The target was a tetratricopeptide repeat family protein.

Target sequence: MSDSSNIDIYNADLSSGVTAFDTKNFTMAYQLLAPLATKGNAEALWRVGMMQMNGLGMVENQPLGFENFLQAAGKGHAFAHHMLGVAYMTGEGVEKDIIQSIEWFKKGAKFGISGPMYTLGMLFEDGKEVKQDLEKAQFWFDKADRVSL

Starting minibinder: MRLDAEARVKRKLKPFKRNLKNLTAEEQVQYFAFRAFYRYFRRRRRASGGDDDDDDDDDDDDLD

A model of the two together, with the target as the first chain:
Amino acid sequence: MSDSSNIDIYNADLSSGVTAFDTKNFTMAYQLLAPLATKGNAEALWRVGMMQMNGLGMVENQPLGFENFLQAAGKGHAFAHHMLGVAYMTGEGVEKDIIQSIEWFKKGAKFGISGPMYTLGMLFEDGKEVKQDLEKAQFWFDKADRVSL
Amino acid sequence: MRLDAEARVKRKLKPFKRNLKNLTAEEQVQYFAFRAFYRYFRRRRRASGGDDDDDDDDDDDDLD
């Protein structure tokens, strides 16, 4: 049923693409990861999304970056939830929607990553997108510090 | 001291900027997310009538 040669090539391309991304060789990262993202690989999807959203080694394409994050989140990838929250808050790649932004940050927080928690703290401290609530802000900041790194 | 969100995220970015070459995948996500927030908060502040006296800092390796 499965072809171990194809699995080995797939895993080697994924490993090389991830390494290229992590060392900021974004041209190589895109070459290796884009086909894997098309096949639905979550590690490739969010990394390609990052490159598209931020113009890393390519011309920026925020709508495509958003779509790749959405697919990665649908596969349970925690980092994608943080970036979707950001996209909805800033209106980058999608129409701004603060309600959706907060929902995505809360989903990211449930995965135990500190970025969304810290961001929720900042939103409640800031008070311009939602009503200021310094007790909620401190709750989210404290939660982020406990996960730390 | 009263913290505002723009100042807080700018301080959050400093350690990332000092170590850009060695960021883990998680740290890279956080760096770009906080950079987007900083740019968003700065744009929002400037839209309320501020002068653009620190506009070029976002594209530098050093946020100071």
């Amino acid at each position: 049923m499965s072809d171990s040669s194809n699995i080995d090539i797939y895993n080697a391309d994924l490993s090389s693409g991830v390494t290229a991304f992590d060392t900021k060789n974004f041209t190589m990262a895109y070459q290796l990861l884009a086909p894997l993202a098309t096949k639905g690989n979550a590690e490739a999807l969010w990394r390609v999304g990052m490159m598209q959203m931020n113009g890393l080694g390519m011309v920026e394409n925020q709508p495509l970056g958003f779509e790749n994050f959405l697919q990665a989140a649908g596969k349970g990838h925690a980092f994608a939830h943080h970036m979707l929250g950001v996209a909805y808050m800033t209106g980058e790649g999608v129409e701004k929607d603060i309600i959706q932004s907060i929902e995505w940050f809360k989903k990211g927080a449930k995965f135990g990553i500190s970025g969304p928690m810290y961001t929720l703290g900042m939103l409640f401290e800031d008070g311009k997108e939602v009503k200021q609530d310094l007790e909620k802000a401190q709750f989210w900041f404290d939660k982020a510090d406990r996960v730390s790194l | 001291m009263r913290l505002d969100a723009e100042a807080r995220v700018k301080r959050k970015l400093k350690p990332f900027k000092r170590n850009l070459k060695n960021l883990t995948a998680e740290e890279q996500v956080q760096y770009f997310a906080f950079r987007a927030f900083y740019r968003y908060f700065r744009r929002r502040r400037r839209a309320s009538g501020g002068d653009d006296d620190d506009d070029d800092d976002d594209d530098d390796d050093d946020l100071d």

All structures and outcomes here were computed, and none was confirmed by experiment.

## Candidate 1

Q30D/L63F came out ahead of the starting design in the prediction. On binder helix 2, Q30 had only grazed the target, whereas D30 hydrogen-bonded to target H82. In the binder's tail, L63 had no lasting contact, but F63 lay against target K24 and F26, with a backbone hydrogen bond to K24. Either new attachment could have helped, and both mutations entered the incumbent.

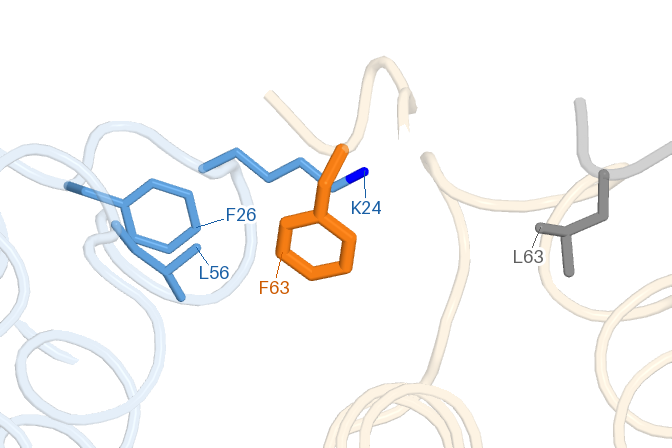
L63F near target K24, F26 and L56, with the old binder overlaid on the new pose (old side chain gray, new orange, target residues blue). Only one of the repeated predictions is pictured each time, with dashes for its possible hydrogen bonds; the text goes by what most predictions agree on, which may be fewer bonds.

## Candidate 2

The calculation strongly disfavored E26H/D30T/F34M/D62N. No reliable complex emerged, so the cause was unclear. In the incumbent, binder E26 had rested on target F79 and I113, D30 had bonded to target H82, and F34 had covered target Y118 and M122.

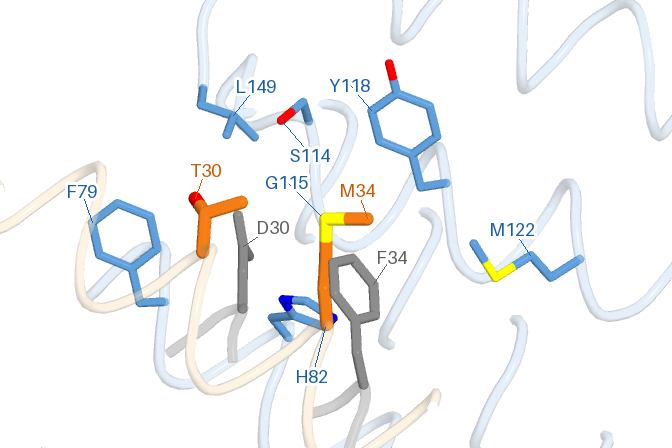
F34M and D30T near target F79, H82, Y118 and M122.

## Candidate 3

V9T/L20T/Q28N/A36E fell far behind in the prediction. It too lacked a trustworthy pose. Binder A36 had sat near target E92, so a glutamate there may have been repelled, though the other mutations could not be excluded.

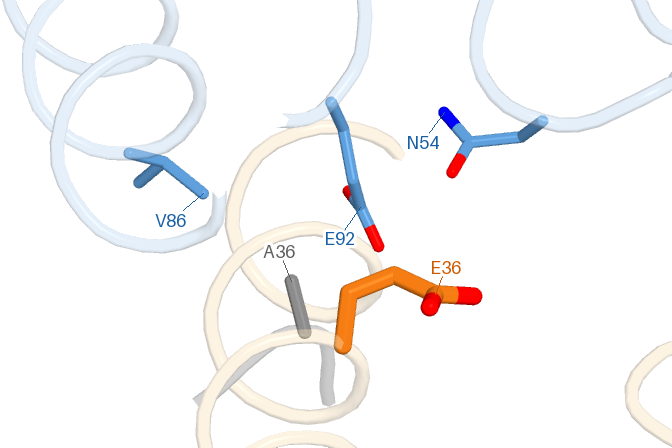
A36E near target N54, V86 and E92, with the variant overlaid on the earlier pose.

## Candidate 4

V9T/K12N/L20F/R44Y was level with the incumbent by the score and was not kept. On binder helix 1, T9 lost target M122 and N12 lost target Y118. Binder Y44 gave up arginine's salt bridges to target D126 and E129. The pose shifted, and new contacts, including binder F20 against target F21 and D22, may have compensated.

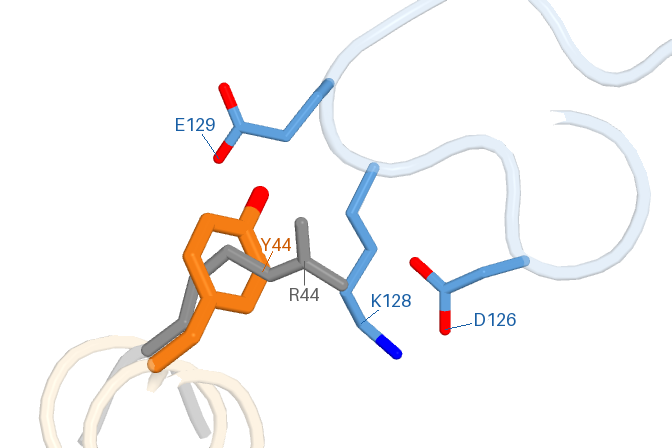
R44Y near target D126, K128 and E129.

## Candidate 5

R8Q/L20A was expected to leave affinity about unchanged, and the incumbent stayed. Binder R8 had stretched across target Y118, M122 and F141 and formed a salt bridge with E125; Q8 made only a hydrogen bond to Y118. A new salt bridge from binder R39 to target E92 perhaps offset the loss. Binder A20 kept the backbone bond to target K24, which needed no leucine side chain.

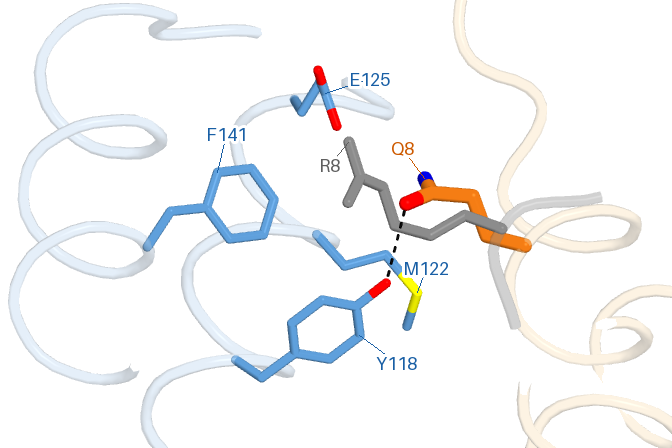
R8Q near target Y118, M122, E125 and F141.

## Candidate 6

V9T/A33L/Y40Q/F41W was far inferior by the score. Without a credible pose, the explanation remained tentative. Leucine may have been too large where binder A33 met target H82, and Q40 removed a ring that had covered target M89 and T90.

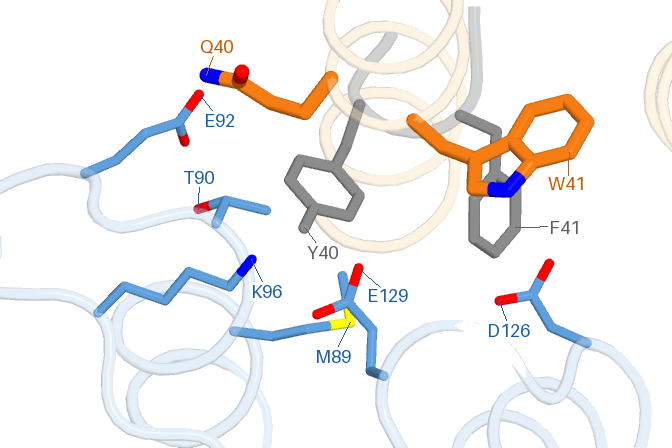
Y40Q and F41W near target M89, T90, K96, D126 and E129, with the variant overlaid on the earlier pose.

## Candidate 7

The calculation neither favored nor disfavored K12E/F32T, which was set aside. Binder E12 lost target Y118, and T32 reached only M50 of the target patch formed by M50, N54 and L56. Apparently neither original side chain was indispensable, although binder F41 settling against target M89 may have masked a cost.

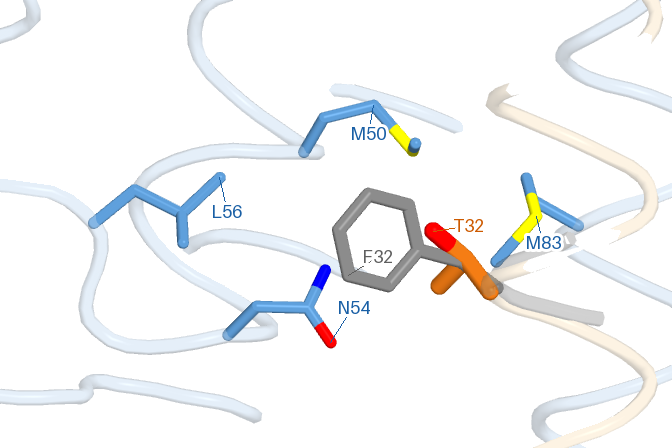
F32T near target M50, N54 and L56.

## Candidate 8

F34Y/F37Q was expected to enhance affinity. Binder F37 had occupied a largely hydrophobic target surface of V86, M89, F105, T119 and M122. Q37 covered less but hydrogen-bonded to the T119 hydroxyl, suggesting that this surface had room for a polar partner. Binder Y34 kept target Y118 and released M122, while R8 gained a hydrogen bond to Y118 and D30 lost its bond to target H82. Both mutations were carried forward, their contributions unresolved.

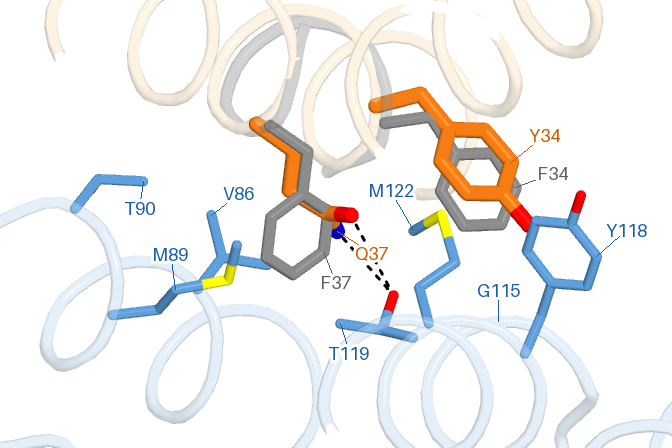
F37Q and F34Y near target V86, M89, Y118, T119 and M122.

## Candidate 9

D30E/Q37T/R43K/D64N tied with the incumbent in the prediction and was not adopted. The longer binder E30 restored the hydrogen bond to target H82, while the shorter T37 lost the one to target T119. Binder K43 also lost arginine's bond to the backbone of target T90. Gains and losses plausibly cancelled.

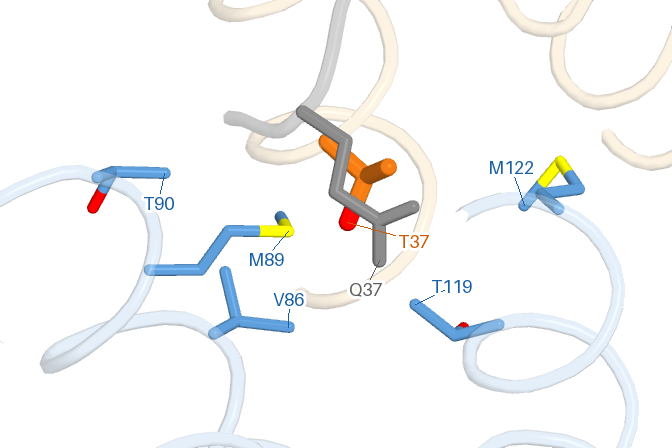
Q37T near target M89 and T119.

## Candidate 10

K21P/A25N/A33G/A36I was expected to reduce affinity sharply. Binder I36 gained hydrophobic contact with target M50, M83 and V86, but N25 left target W46 and G33 scarcely reached target H82. The lost alanine contacts may have mattered, and glycine could also have destabilized helix 2.

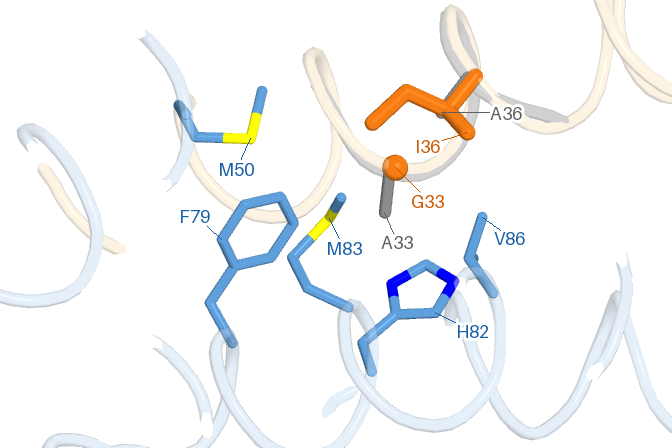
A36I and A33G near target M50, H82, M83 and V86, with the old binder overlaid on the new pose.

## Candidate 11

R2K/Y40E/F63G/D64Y came out behind in the prediction. Binder E40 formed a salt bridge with target K96, but abandoned M89 and T90 and put its negative charge near target E129, probably a poor trade. In the binder's tail, Y64 took over the target K24, F26 and L56 patch vacated by G63, making position 40 the likelier source of the decline.

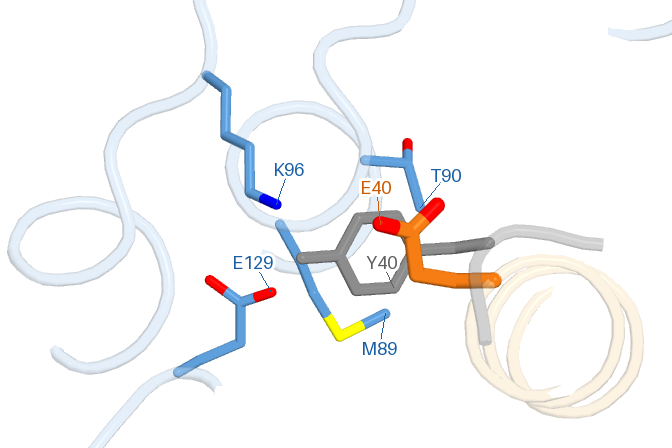
Y40E near target M89, T90, K96 and E129.

## Candidate 12

R8V/E26W was disfavored by the calculation. Binder V8 touched target Y118 and M122, but lost F141, the hydrogen bond to Y118 and the salt bridge to E125. Binder W26 added target I113 to the existing F79 contact, apparently too little to compensate.

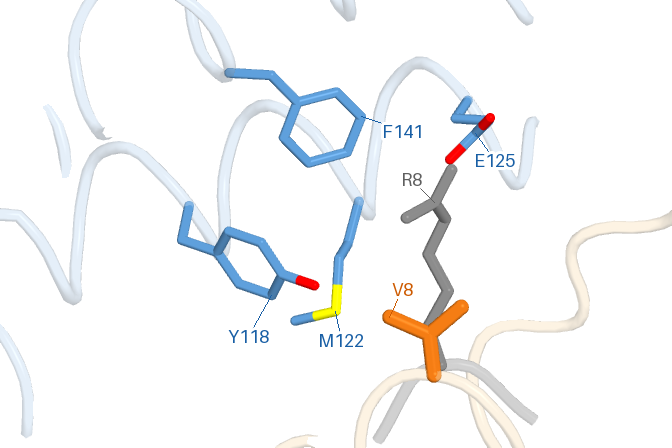
R8V near target Y118, M122, E125 and F141.

## Candidate 13

By the score, R8A/Q37M was inferior to the incumbent. Binder A8 retained only target M122. Binder M37 reached target V86 but could not replace glutamine's hydrogen bond to T119. Since glutamine at position 8 had been tolerated, losing all polar bonding there may have mattered more than losing the charge.

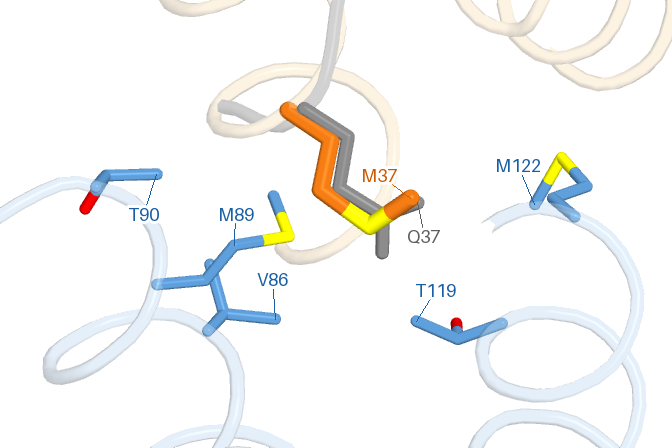
Q37M near target V86, M89 and T119.

## Candidate 14

The calculation favored K21D/V29T/A36K/Y40F. Binder A36 had hardly reached the target, whereas K36 ran along target M53, M83 and V86, hydrogen-bonded to N54 and formed a salt bridge with E92. Lysine's hydrocarbon stem and charged tip suited that mixed surface.

In the binder's connecting loop, D21 replaced a like charge beside target K24 with a salt bridge. Binder F40 kept tyrosine's packing without its hydrogen bonds to target K96 and E129, and T29 lost target W46 but held F79, H82 and M83. The salt bridges were plausible contributors, though neither was tested alone. All four mutations joined the incumbent.

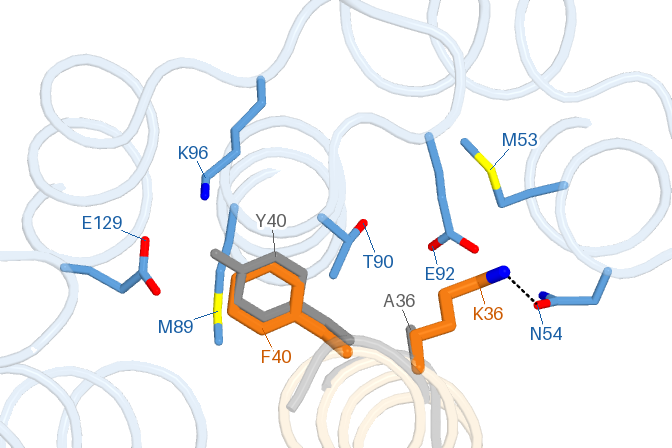
Y40F and A36K near target M53, N54, M89, T90, E92, K96 and E129.

## Candidate 15

A5L/Y34R/F40L/R44K came out far behind in the prediction. Binder R34 left target Y118 to bond with the G115 backbone and T119, while binder Q37 lost its own bond to T119. Binder L40 held only target T90. Binder K44 lost the salt bridges to target D126 and E129 and approached the like-charged K96. These losses together probably outweighed binder L5's added contact with target M122.

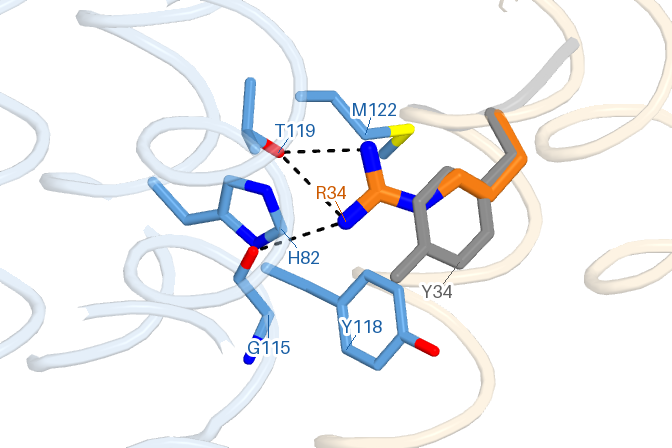
Y34R near target G115, Y118 and T119.

## Candidate 16

A large reduction in affinity was expected for R8I/E26V/D30N/R39T. Binder I8 retained target M122 and F141 but made no polar bond to Y118 or E125. Binder V26 lost target I113, and Y34 slipped off target Y118. Binder positions 30 and 39 had little contact before or after, so the contacts only partly explained the size of the drop.

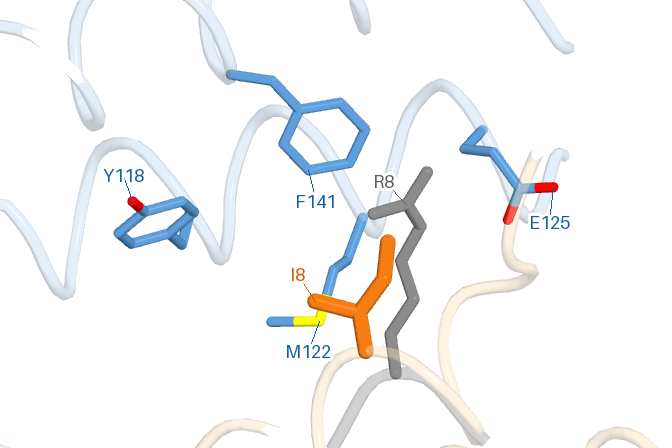
R8I near target Y118, M122, E125 and F141.

## Candidate 17

L3I/Q28E/F32D/F63M was heavily disfavored by the calculation. Binder D32 hydrogen-bonded to target N54 but placed a charge against hydrophobic M50, perhaps costlier than the neutral threonine tolerated earlier. Binder M63 let go of the target K24, F26 and L56 patch. Binder E28 traded a hydrogen bond to target D22 for a salt bridge with K24, while binder D21 lost its own bridge to that lysine.

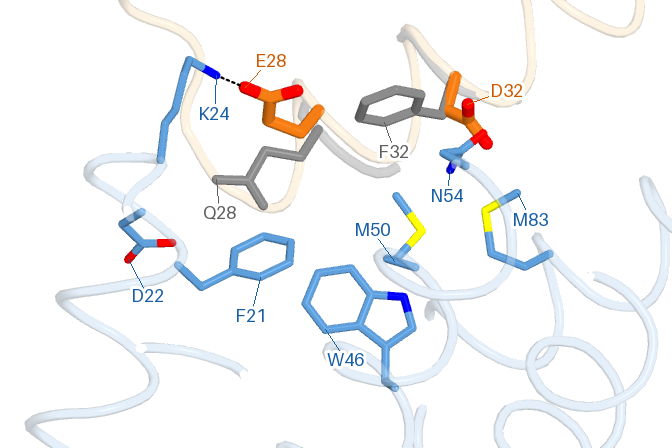
F32D and Q28E near target D22, K24, M50 and N54.

## What the predictions favored

Candidate 14 was the best overall, far ahead of the start in the prediction and with a confidently modelled interface. It carried K21D/V29T/Q30D/F34Y/A36K/F37Q/Y40F/L63F.

Final sequence: MRLDAEARVKRKLKPFKRNLDNLTAEEQTDYFAYRKQYRFFRRRRRASGGDDDDDDDDDDDDFD

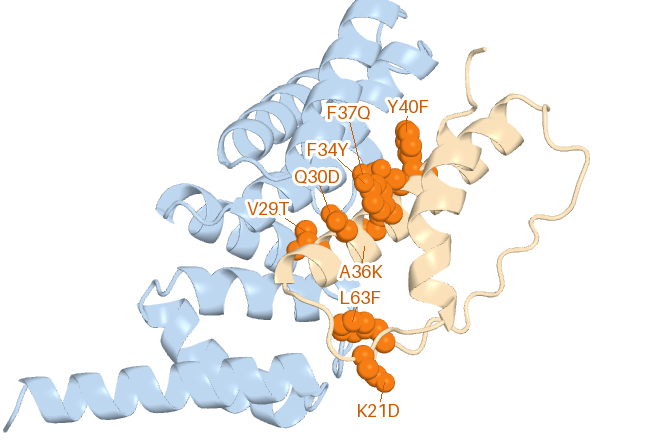
The final complex, with the target pale blue, the binder pale orange and side chains that differ from the start as orange spheres.

Mutations always came in groups, so each preference was an inference. Helix 2 carried most of the interface. The predictions favored aromatic rings at binder position 34, against target Y118, and position 40, against target M89 and T90. They also favored lysine at 36 reaching target E92, glutamine at 37 bonding to target T119, and alanines at 25 and 33 beside target W46 and H82.

Around that core, the calculation preferred a polar-tipped side chain at binder position 8 near target Y118 and E125, an acid at 21 facing target K24, and an aromatic tail residue over target F26 and L56. Binder R44 matched the acidic target D126 and E129, although tyrosine was tolerated in a shifted pose.

The changes to avoid, by these predictions, were nonpolar replacements for binder R8, acids at binder positions 32, 36 or 40, and loss of the ring at 34 or 40.